# Binding the strands and helical face of a pike nucleotide hydrolase

The target was 5-hydroxymethyl-dUMP N-hydrolase from the northern pike, Esox lucius. Its site combined exposed strands with a neighbouring helical face, where hydrophobic side chains lay among charged ones. The binder was a 63-residue minibinder that met this surface mainly through its own strands.

Target sequence: MHIYFCGSIRGGRQDVIIYQRIVQTLQKYGEVLTEHVSHSDLSERGEDAVQDGDKFIHDRDMEWLVMSDVIIAEVTQPSLGVGYELGSARGMRKKILCLFRPSSGKSLSAMVRGAVDGSLFQVRDYKEEEVEGILEEYFKGLSKD

Starting binder sequence: SEKYLLMIMYLAKGETTTLKFIVNSKEEGKELAEIVKEALEKNGVDLKAFEYVVMKAREKELN

Predicted complex (target, then binder):
């Protein structure tokens, strides 16, 4: 199973910590694609990585979406990039789980909450300590369906 | 007997190119990616970005 994980690149320390925790947990269920954690060796972005264009980031992330079976998105920190990826993945009819922390004091966009369709697109509100259990429940539900 | 998918992506001349290979290990995938990068540079390709991932292959990648 190939899993794409996305979350805001503009998140604070708490977001970075929870992203790492989620990605580590997801590795139990499949091969994880994400810009938030090295896959094999980030040094292979080469000495010209600082010259990466917006086009490369877009095209890489879209290719990762295309090849993935499941999309896991942490959506607490607002991000146009994450929203774009979610809209694209939904149009591809990918299996999507969005994870939102109400403790942030933020509200999740109606465009994301309203995308829930009872099958492929899901949204779960969570507390950080619940995240492994939520992911376990989600992946067990995928096997039974 | 486990197979891996190497996926290379690079940016040159304003276009992103994707190359895919089946390899026998993550280490072989990394070595091949380095060989491909060097070959592109040796042939004068102005690489603006070069990245790769190596993942366990799924059955659909083997057919």

Nothing was measured in a laboratory: every structure and every outcome came from computational prediction.

At the start, the binder's first and second strands lay against the target helix carrying Phe56, Asp59, Arg60, Glu63 and Met67. Its third strand ran from target Phe56 toward Leu33, Glu31 and His2, and the following loop reached target Asp69. Each trial made one replacement in the reference, meaning the best binder so far, and was judged against it.

## The third strand beside target Phe56

Trial 1, E51Y, was predicted to be deleterious. Binder Glu51, in the third strand, had rested against target Phe56 and formed salt bridges with target Arg45 and Arg60. Tyrosine removed the charge and added a bulky ring, but the variant could not be placed on the target with confidence, so there were no new contacts to explain the result.

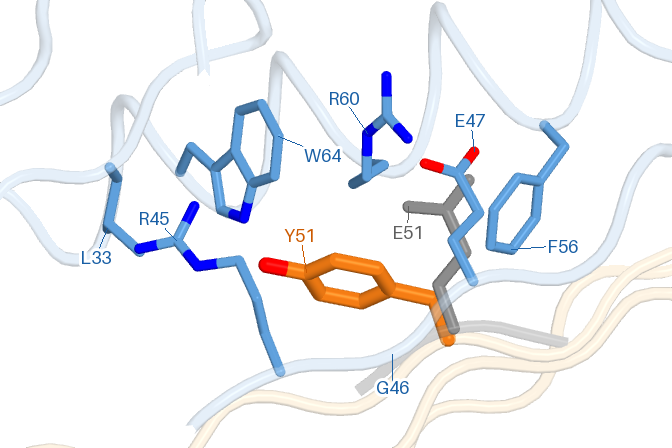
E51Y near target Arg45, Phe56, Arg60 and Trp64, with the old side chain gray, the new one orange and target residues blue. Throughout, dashed lines are the polar contacts of just the one model drawn; the description keeps to bonds found in a majority of the models.

With E51V in trial 2, computed binding went down. Valine touched target Ser40 and Phe56 but gave up the contacts with Arg45 and Arg60, and the binder shifted. A short, branched side chain probably could not reach far enough toward target Arg60. The starting design remained the reference.

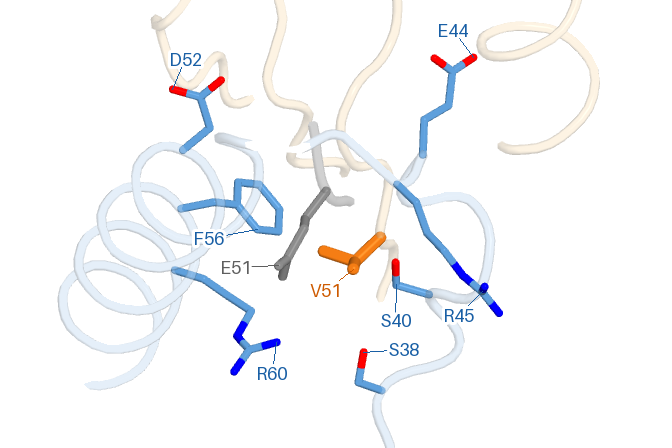
E51V with target Ser40, Arg45, Phe56 and Arg60.

## The binder's terminal loop and helix

Trial 3 introduced E61D, and the variant was predicted to bind better. This loop position only grazed target His2, whether it held glutamate or aspartate. The replacement kept the negative charge and shortened the side chain by one methylene. Elsewhere, binder Glu41 came near the like-charged target Glu44, hardly an obvious advantage, so the contacts did not explain the gain. Asp61 was carried forward in the new reference.

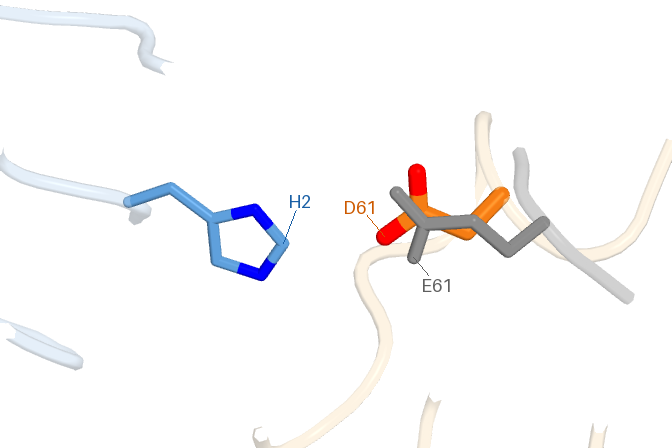
E61D beside target His2.

V36T, in trial 4, was predicted to be neutral. Neither valine nor the similarly shaped but more polar threonine made a lasting target contact from this position in the binder's helix. The pose moved: binder Lys26 met target Glu44, while binder Lys30 lost its salt bridge to target Asp41. Such exchanges may have cancelled out, and the binder kept Val36.

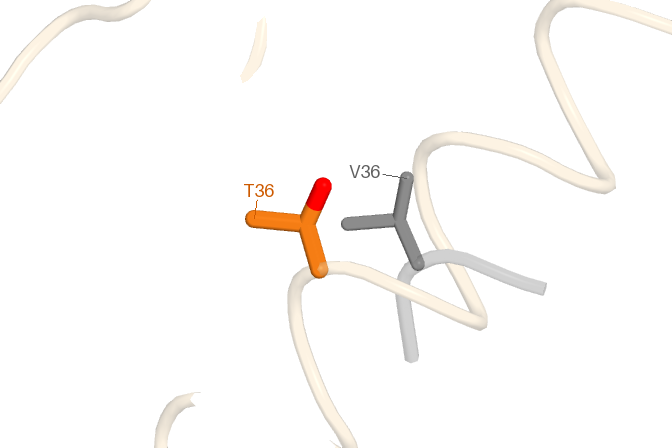
V36T, with no target residue close enough to be drawn.

## Around target Glu31, Asp59 and Asp69

Computed binding fell with K56T in trial 5. Binder Lys56, in the third strand, had a backbone hydrogen bond with target His2 and lay against target Glu31. Threonine kept that bond and added hydrogen bonds to Glu31, but no longer packed against it. The lost packing may have mattered more, since exposed hydrogen bonds compete with water and often add little.

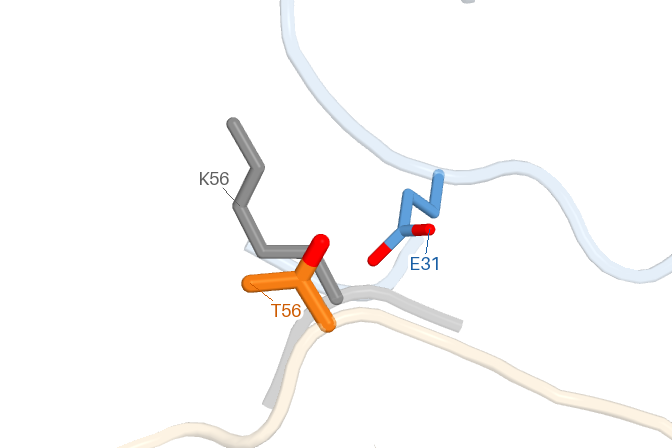
K56T beside target Glu31.

Trial 6, T16H, was predicted to be strongly deleterious. From the second strand, binder Thr16 had nestled against target Phe56 and Asp59 and hydrogen-bonded to the latter. No reliable arrangement of the complex emerged with histidine. Its ring may have been too large for a space suited to a small hydroxyl-bearing residue, although that inference rested on the old contacts alone.

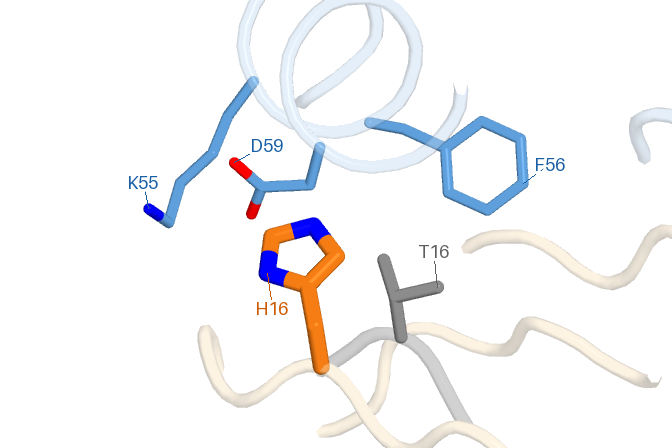
T16H with target Lys55, Phe56 and Asp59.

The M55F variant of trial 7 was predicted to bind worse. Binder Met55, in the third strand, had covered a patch formed by target His2, Glu31 and Leu33. Phenylalanine touched the same residues and also reached target Met67, but binder Lys26 and Lys30 lost their salt bridges to target Glu31 and Asp41, respectively. The large, rigid ring was perhaps accommodated at the expense of contacts elsewhere.

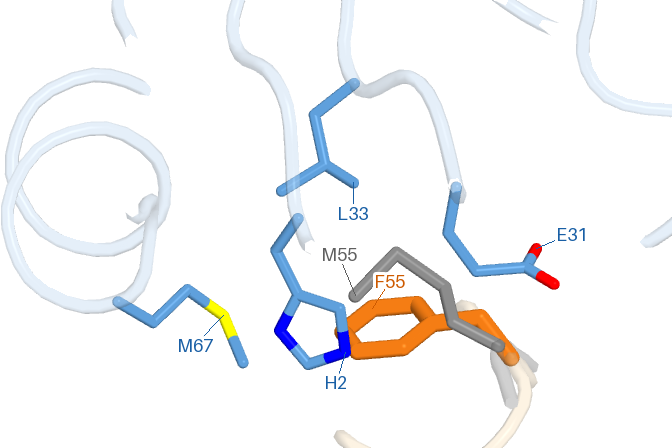
M55F among target His2, Glu31, Leu33 and Met67.

In trial 8, R58N lowered computed binding. Binder Arg58 had reached from the loop to form a salt bridge with target Asp69 and hydrogen bonds with target His2 and the Met67 backbone. Asparagine hydrogen-bonded to target His2, Asp69 and the Met1 backbone, but the salt bridge vanished and the pose shifted. A short, neutral amide apparently could not stand in for arginine's reach and charge.

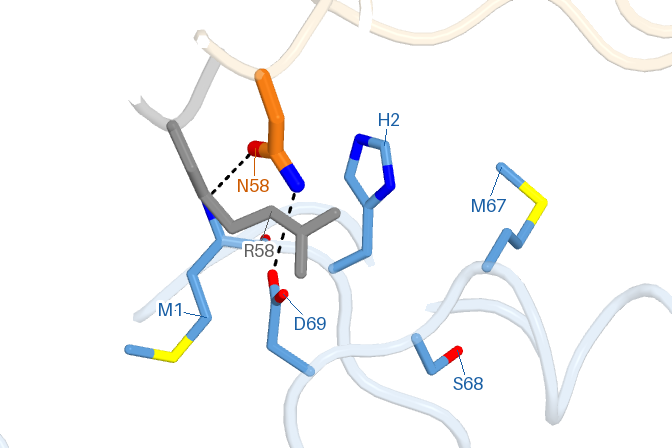
R58N with target Met1, His2, Met67 and Asp69.

## Along the third strand and its adjoining loop

Trial 9, E51M, left computed binding about the same. In the reference, binder Glu51 touched target Ser43 and Phe56 and formed salt bridges with Arg45 and Arg60. Methionine instead lay against target Ser40, Phe56, Arg60 and Trp64. Its long, flexible chain plausibly recovered through packing what it lost in charge pairing, which the shorter valine had not managed. The replacement was not retained.

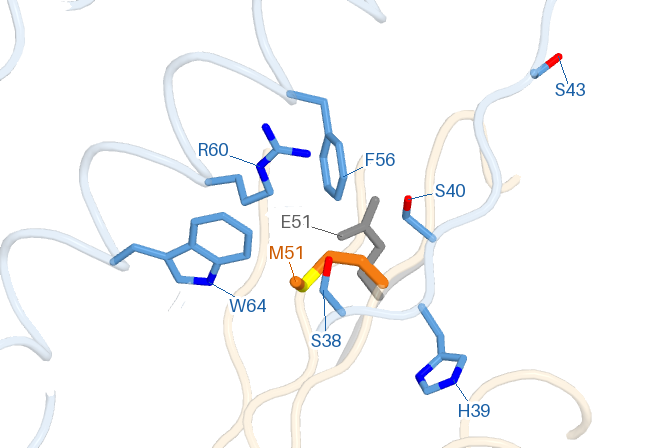
E51M with target Ser40, Ser43, Phe56, Arg60 and Trp64.

With D61H in trial 10, the design was predicted to bind far worse. Binder Asp61 had made only glancing contact with target His2, and the histidine variant gave no trustworthy pose. Both acidic residues had fared better here, suggesting a preference for negative charge, but no direct contact accounted for so large an effect.

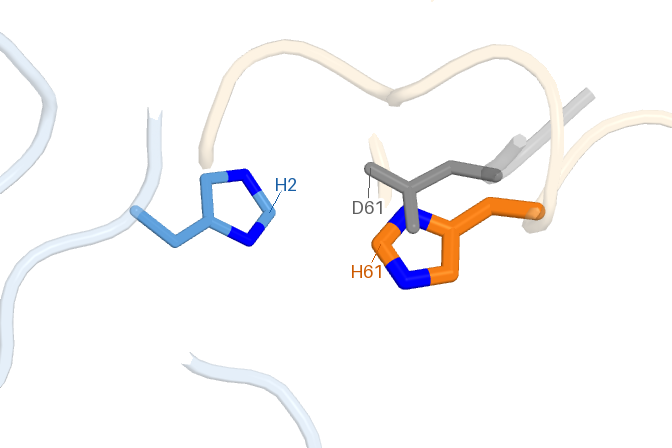
D61H beside target His2.

E51Q was predicted to be neutral in trial 11. Glutamine, close to glutamate in size but uncharged, stayed against target Phe56 and hydrogen-bonded to target Arg60 as the pose shifted. Together with methionine, it suggested that the salt bridges at binder position 51 were dispensable if the side chain still reached target Phe56 and Arg60. The reference was unchanged.

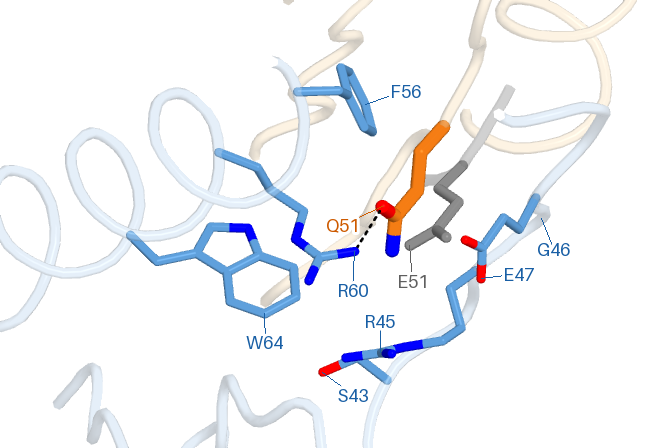
E51Q with target Ser43, Arg45, Phe56 and Arg60.

Trial 12 tested K56H, and computed binding held roughly steady. Like threonine, histidine preserved the backbone hydrogen bond with target His2 and added hydrogen bonds to target Glu31. Like lysine, it also packed against Glu31, supporting the inference that this packing mattered. Binder Met7 lost contact with target Glu63 in both the threonine and histidine variants, so that loss did not explain their difference. The binder kept Lys56.

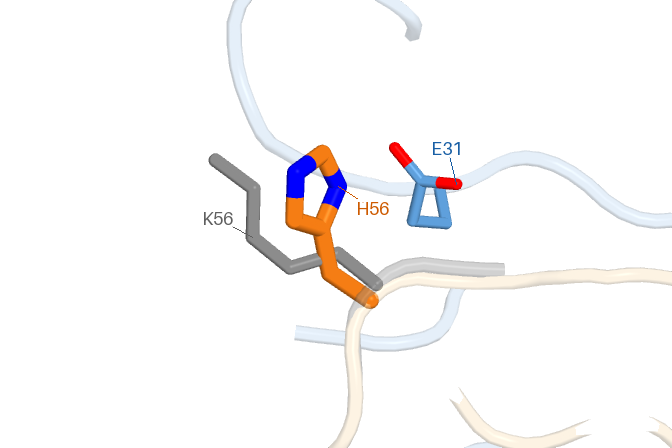
K56H beside target Glu31.

K60Y, in trial 13, was predicted to be deleterious. Binder Lys60 had formed a salt bridge from the loop to target Asp69, whereas tyrosine found no steady partner. Binder Glu51 also lost its salt bridge to target Arg45. As with R58N, the result pointed to a benefit from positive charge near target Asp69.

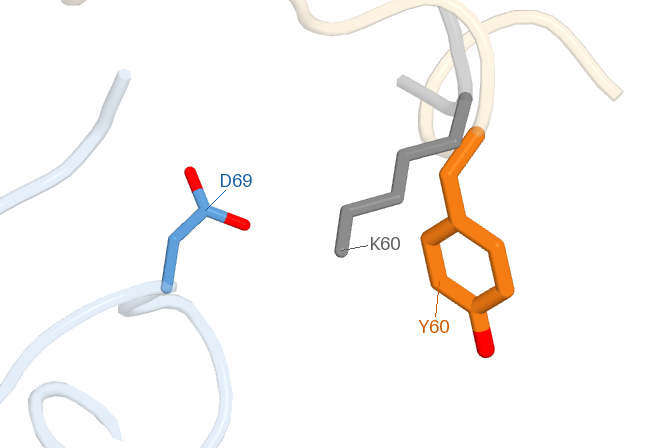
K60Y beside target Asp69.

Computed binding was essentially unchanged by Y52N in trial 14. Binder Tyr52, in the third strand, had leaned on target Ser40 and Leu42, while the smaller asparagine only brushed target Glu44. The binder shifted, and its Lys26 replaced its Lys30 as the salt-bridge partner of target Asp41. That rearrangement may have offset the loss of the ring. Tyr52 stayed in the reference.

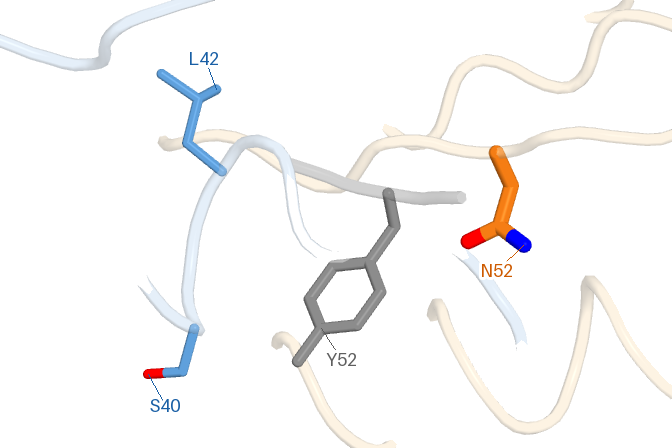
Y52N with target Ser40 and Leu42.

## The third strand facing target Trp64 and Leu33

Trial 15 made E51Y in the reference carrying Asp61, and computed binding went up slightly. Tyrosine gave up glutamate's salt bridges but packed against target Arg45, Glu47, Phe56, Arg60 and Trp64, and hydrogen-bonded to Trp64. The pose shifted, bringing binder Phe50 into a backbone-to-backbone hydrogen bond with target Asp48, which also formed a salt bridge with binder Lys37. Tyr51 was carried forward in the new reference.

The same replacement had been predicted to be deleterious in trial 1, where the binder differed only in having Glu61. Tyrosine's broad ring and polar tip therefore seemed useful only in a suitable background and pose. The contacts did not reveal how the loop residue made that difference.

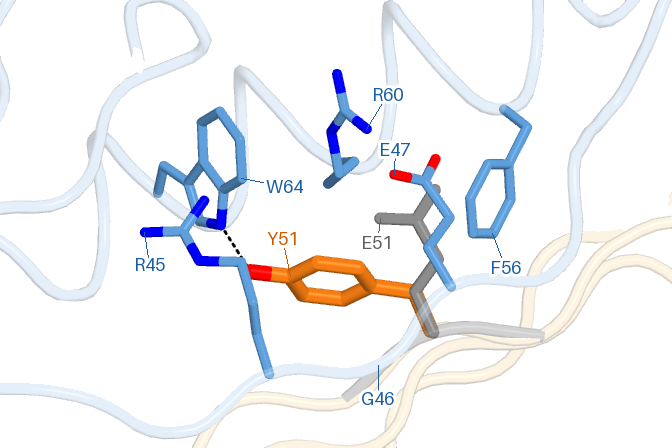
E51Y, with the old binder laid onto the new pose, among target Arg45, Glu47, Phe56, Arg60 and Trp64.

The V53E variant of trial 16 was predicted to bind worse. Binder Val53 had sat against target Leu33 and Arg45. Glutamate gained a salt bridge with Arg45 and hydrogen bonds with target Ser43 and Trp64, but lost the Leu33 contact, while binder Tyr51 lost its own hydrogen bond to Trp64. The carboxylate may have competed with the tyrosine and paid a price for shedding water in a partly hydrophobic spot.

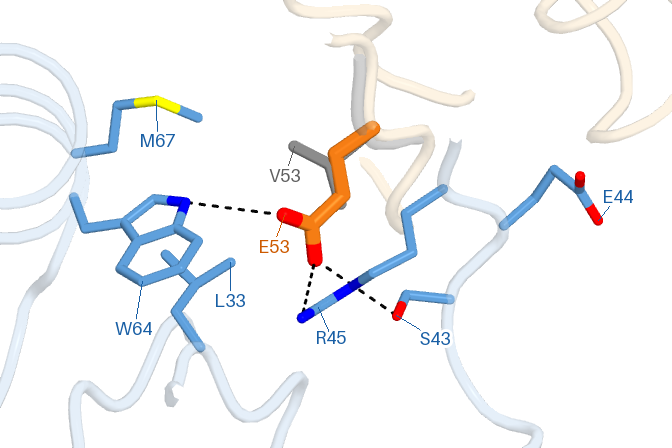
V53E with target Leu33, Ser43, Arg45 and Trp64.

In trial 17, M55L was predicted to be beneficial. Leucine touched target His2, Glu31 and Leu33 just as methionine had, so the contact partners alone did not explain the gain. Less flexible than methionine and less bulky than phenylalanine, it may have fitted the patch with less loss of freedom and without crowding. Leu55 became part of the reference.

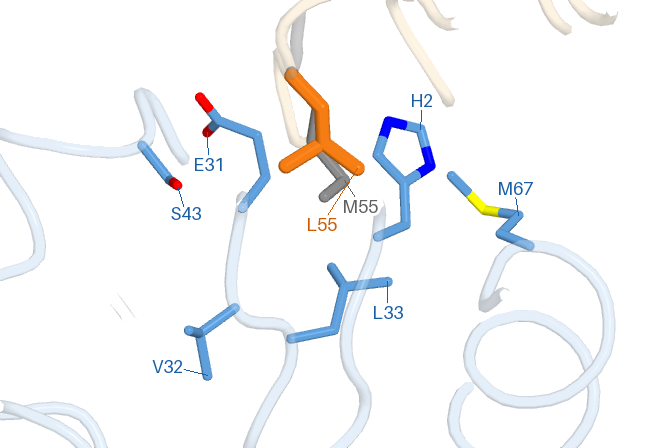
M55L among target His2, Glu31 and Leu33.

Trial 18, Y51E, restored the original glutamate, and computed binding went down. The salt bridges to target Arg45 and Arg60 returned, but the contacts with target Glu47 and Trp64 disappeared. Binder Met9 also lost touch with target Asp59, and binder Lys20 lost its salt bridge to target Glu63. In this background, tyrosine appeared to support a better fit along the target helix.

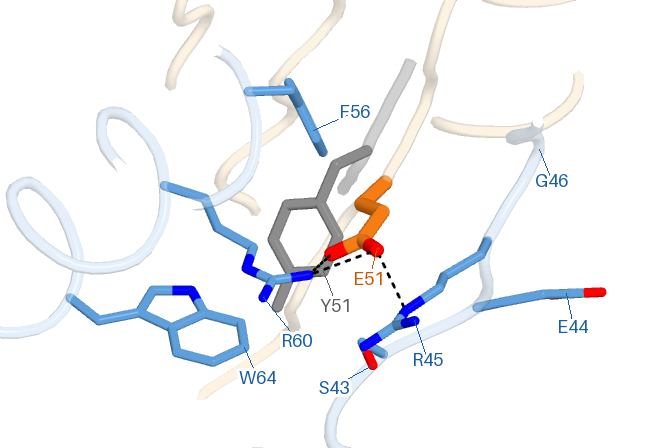
Y51E with target Arg45, Phe56, Arg60 and Trp64.

## The interface as a whole

The best design was that of trial 17, carrying E51Y+M55L+E61D. It was predicted to bind far better than the starting design, with moderate confidence in the modelled interface.

Final binder sequence: SEKYLLMIMYLAKGETTTLKFIVNSKEEGKELAEIVKEALEKNGVDLKAFYYVVLKAREKDLN

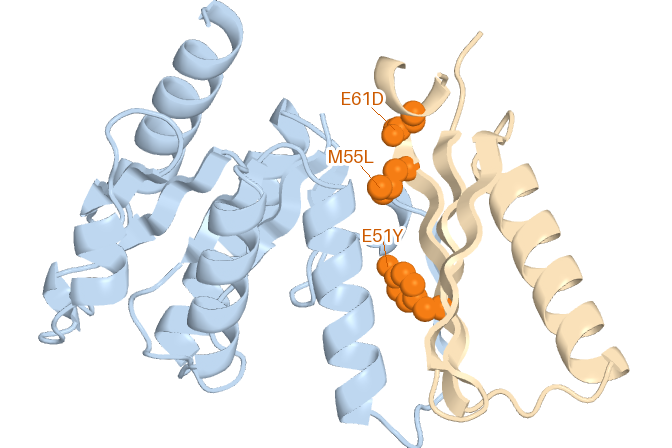
The whole final complex, with the target pale blue, the binder pale orange and the side chains of E51Y+M55L+E61D as orange spheres.

The predictions favored a binder that covered the target helix and paired with a target strand. Binder Met7, Met9 and Leu11 supplied hydrophobic cover over the face carrying target Phe56 and Met67, though none was varied. Binder Phe50, Tyr52 and Val54 made backbone hydrogen bonds with target Asp48, Gly46 and Glu44, respectively.

Among the binder positions tested, the predictions favored a small polar threonine at 16 beside target Asp59, and compact aliphatic residues, valine at 53 and leucine at 55, over target Leu33. Position 51 needed enough reach to meet target Phe56 and Arg60, with tyrosine preferred only once the binder carried Asp61. Position 56 suited lysine or histidine, which could pack against target Glu31. In the binder's loop, the preference was for positive Arg58 and Lys60 near target Asp69, and for aspartate at 61 for reasons that remained unclear.

The predictions argued against histidine at binder positions 16 and 61, phenylalanine at 55, short branched residues at 51 and 56, an acid at 53, and removal of the loop's positive charges. Added hydrogen bonds or salt bridges did not raise computed binding when they came at the cost of packing that already suited the target.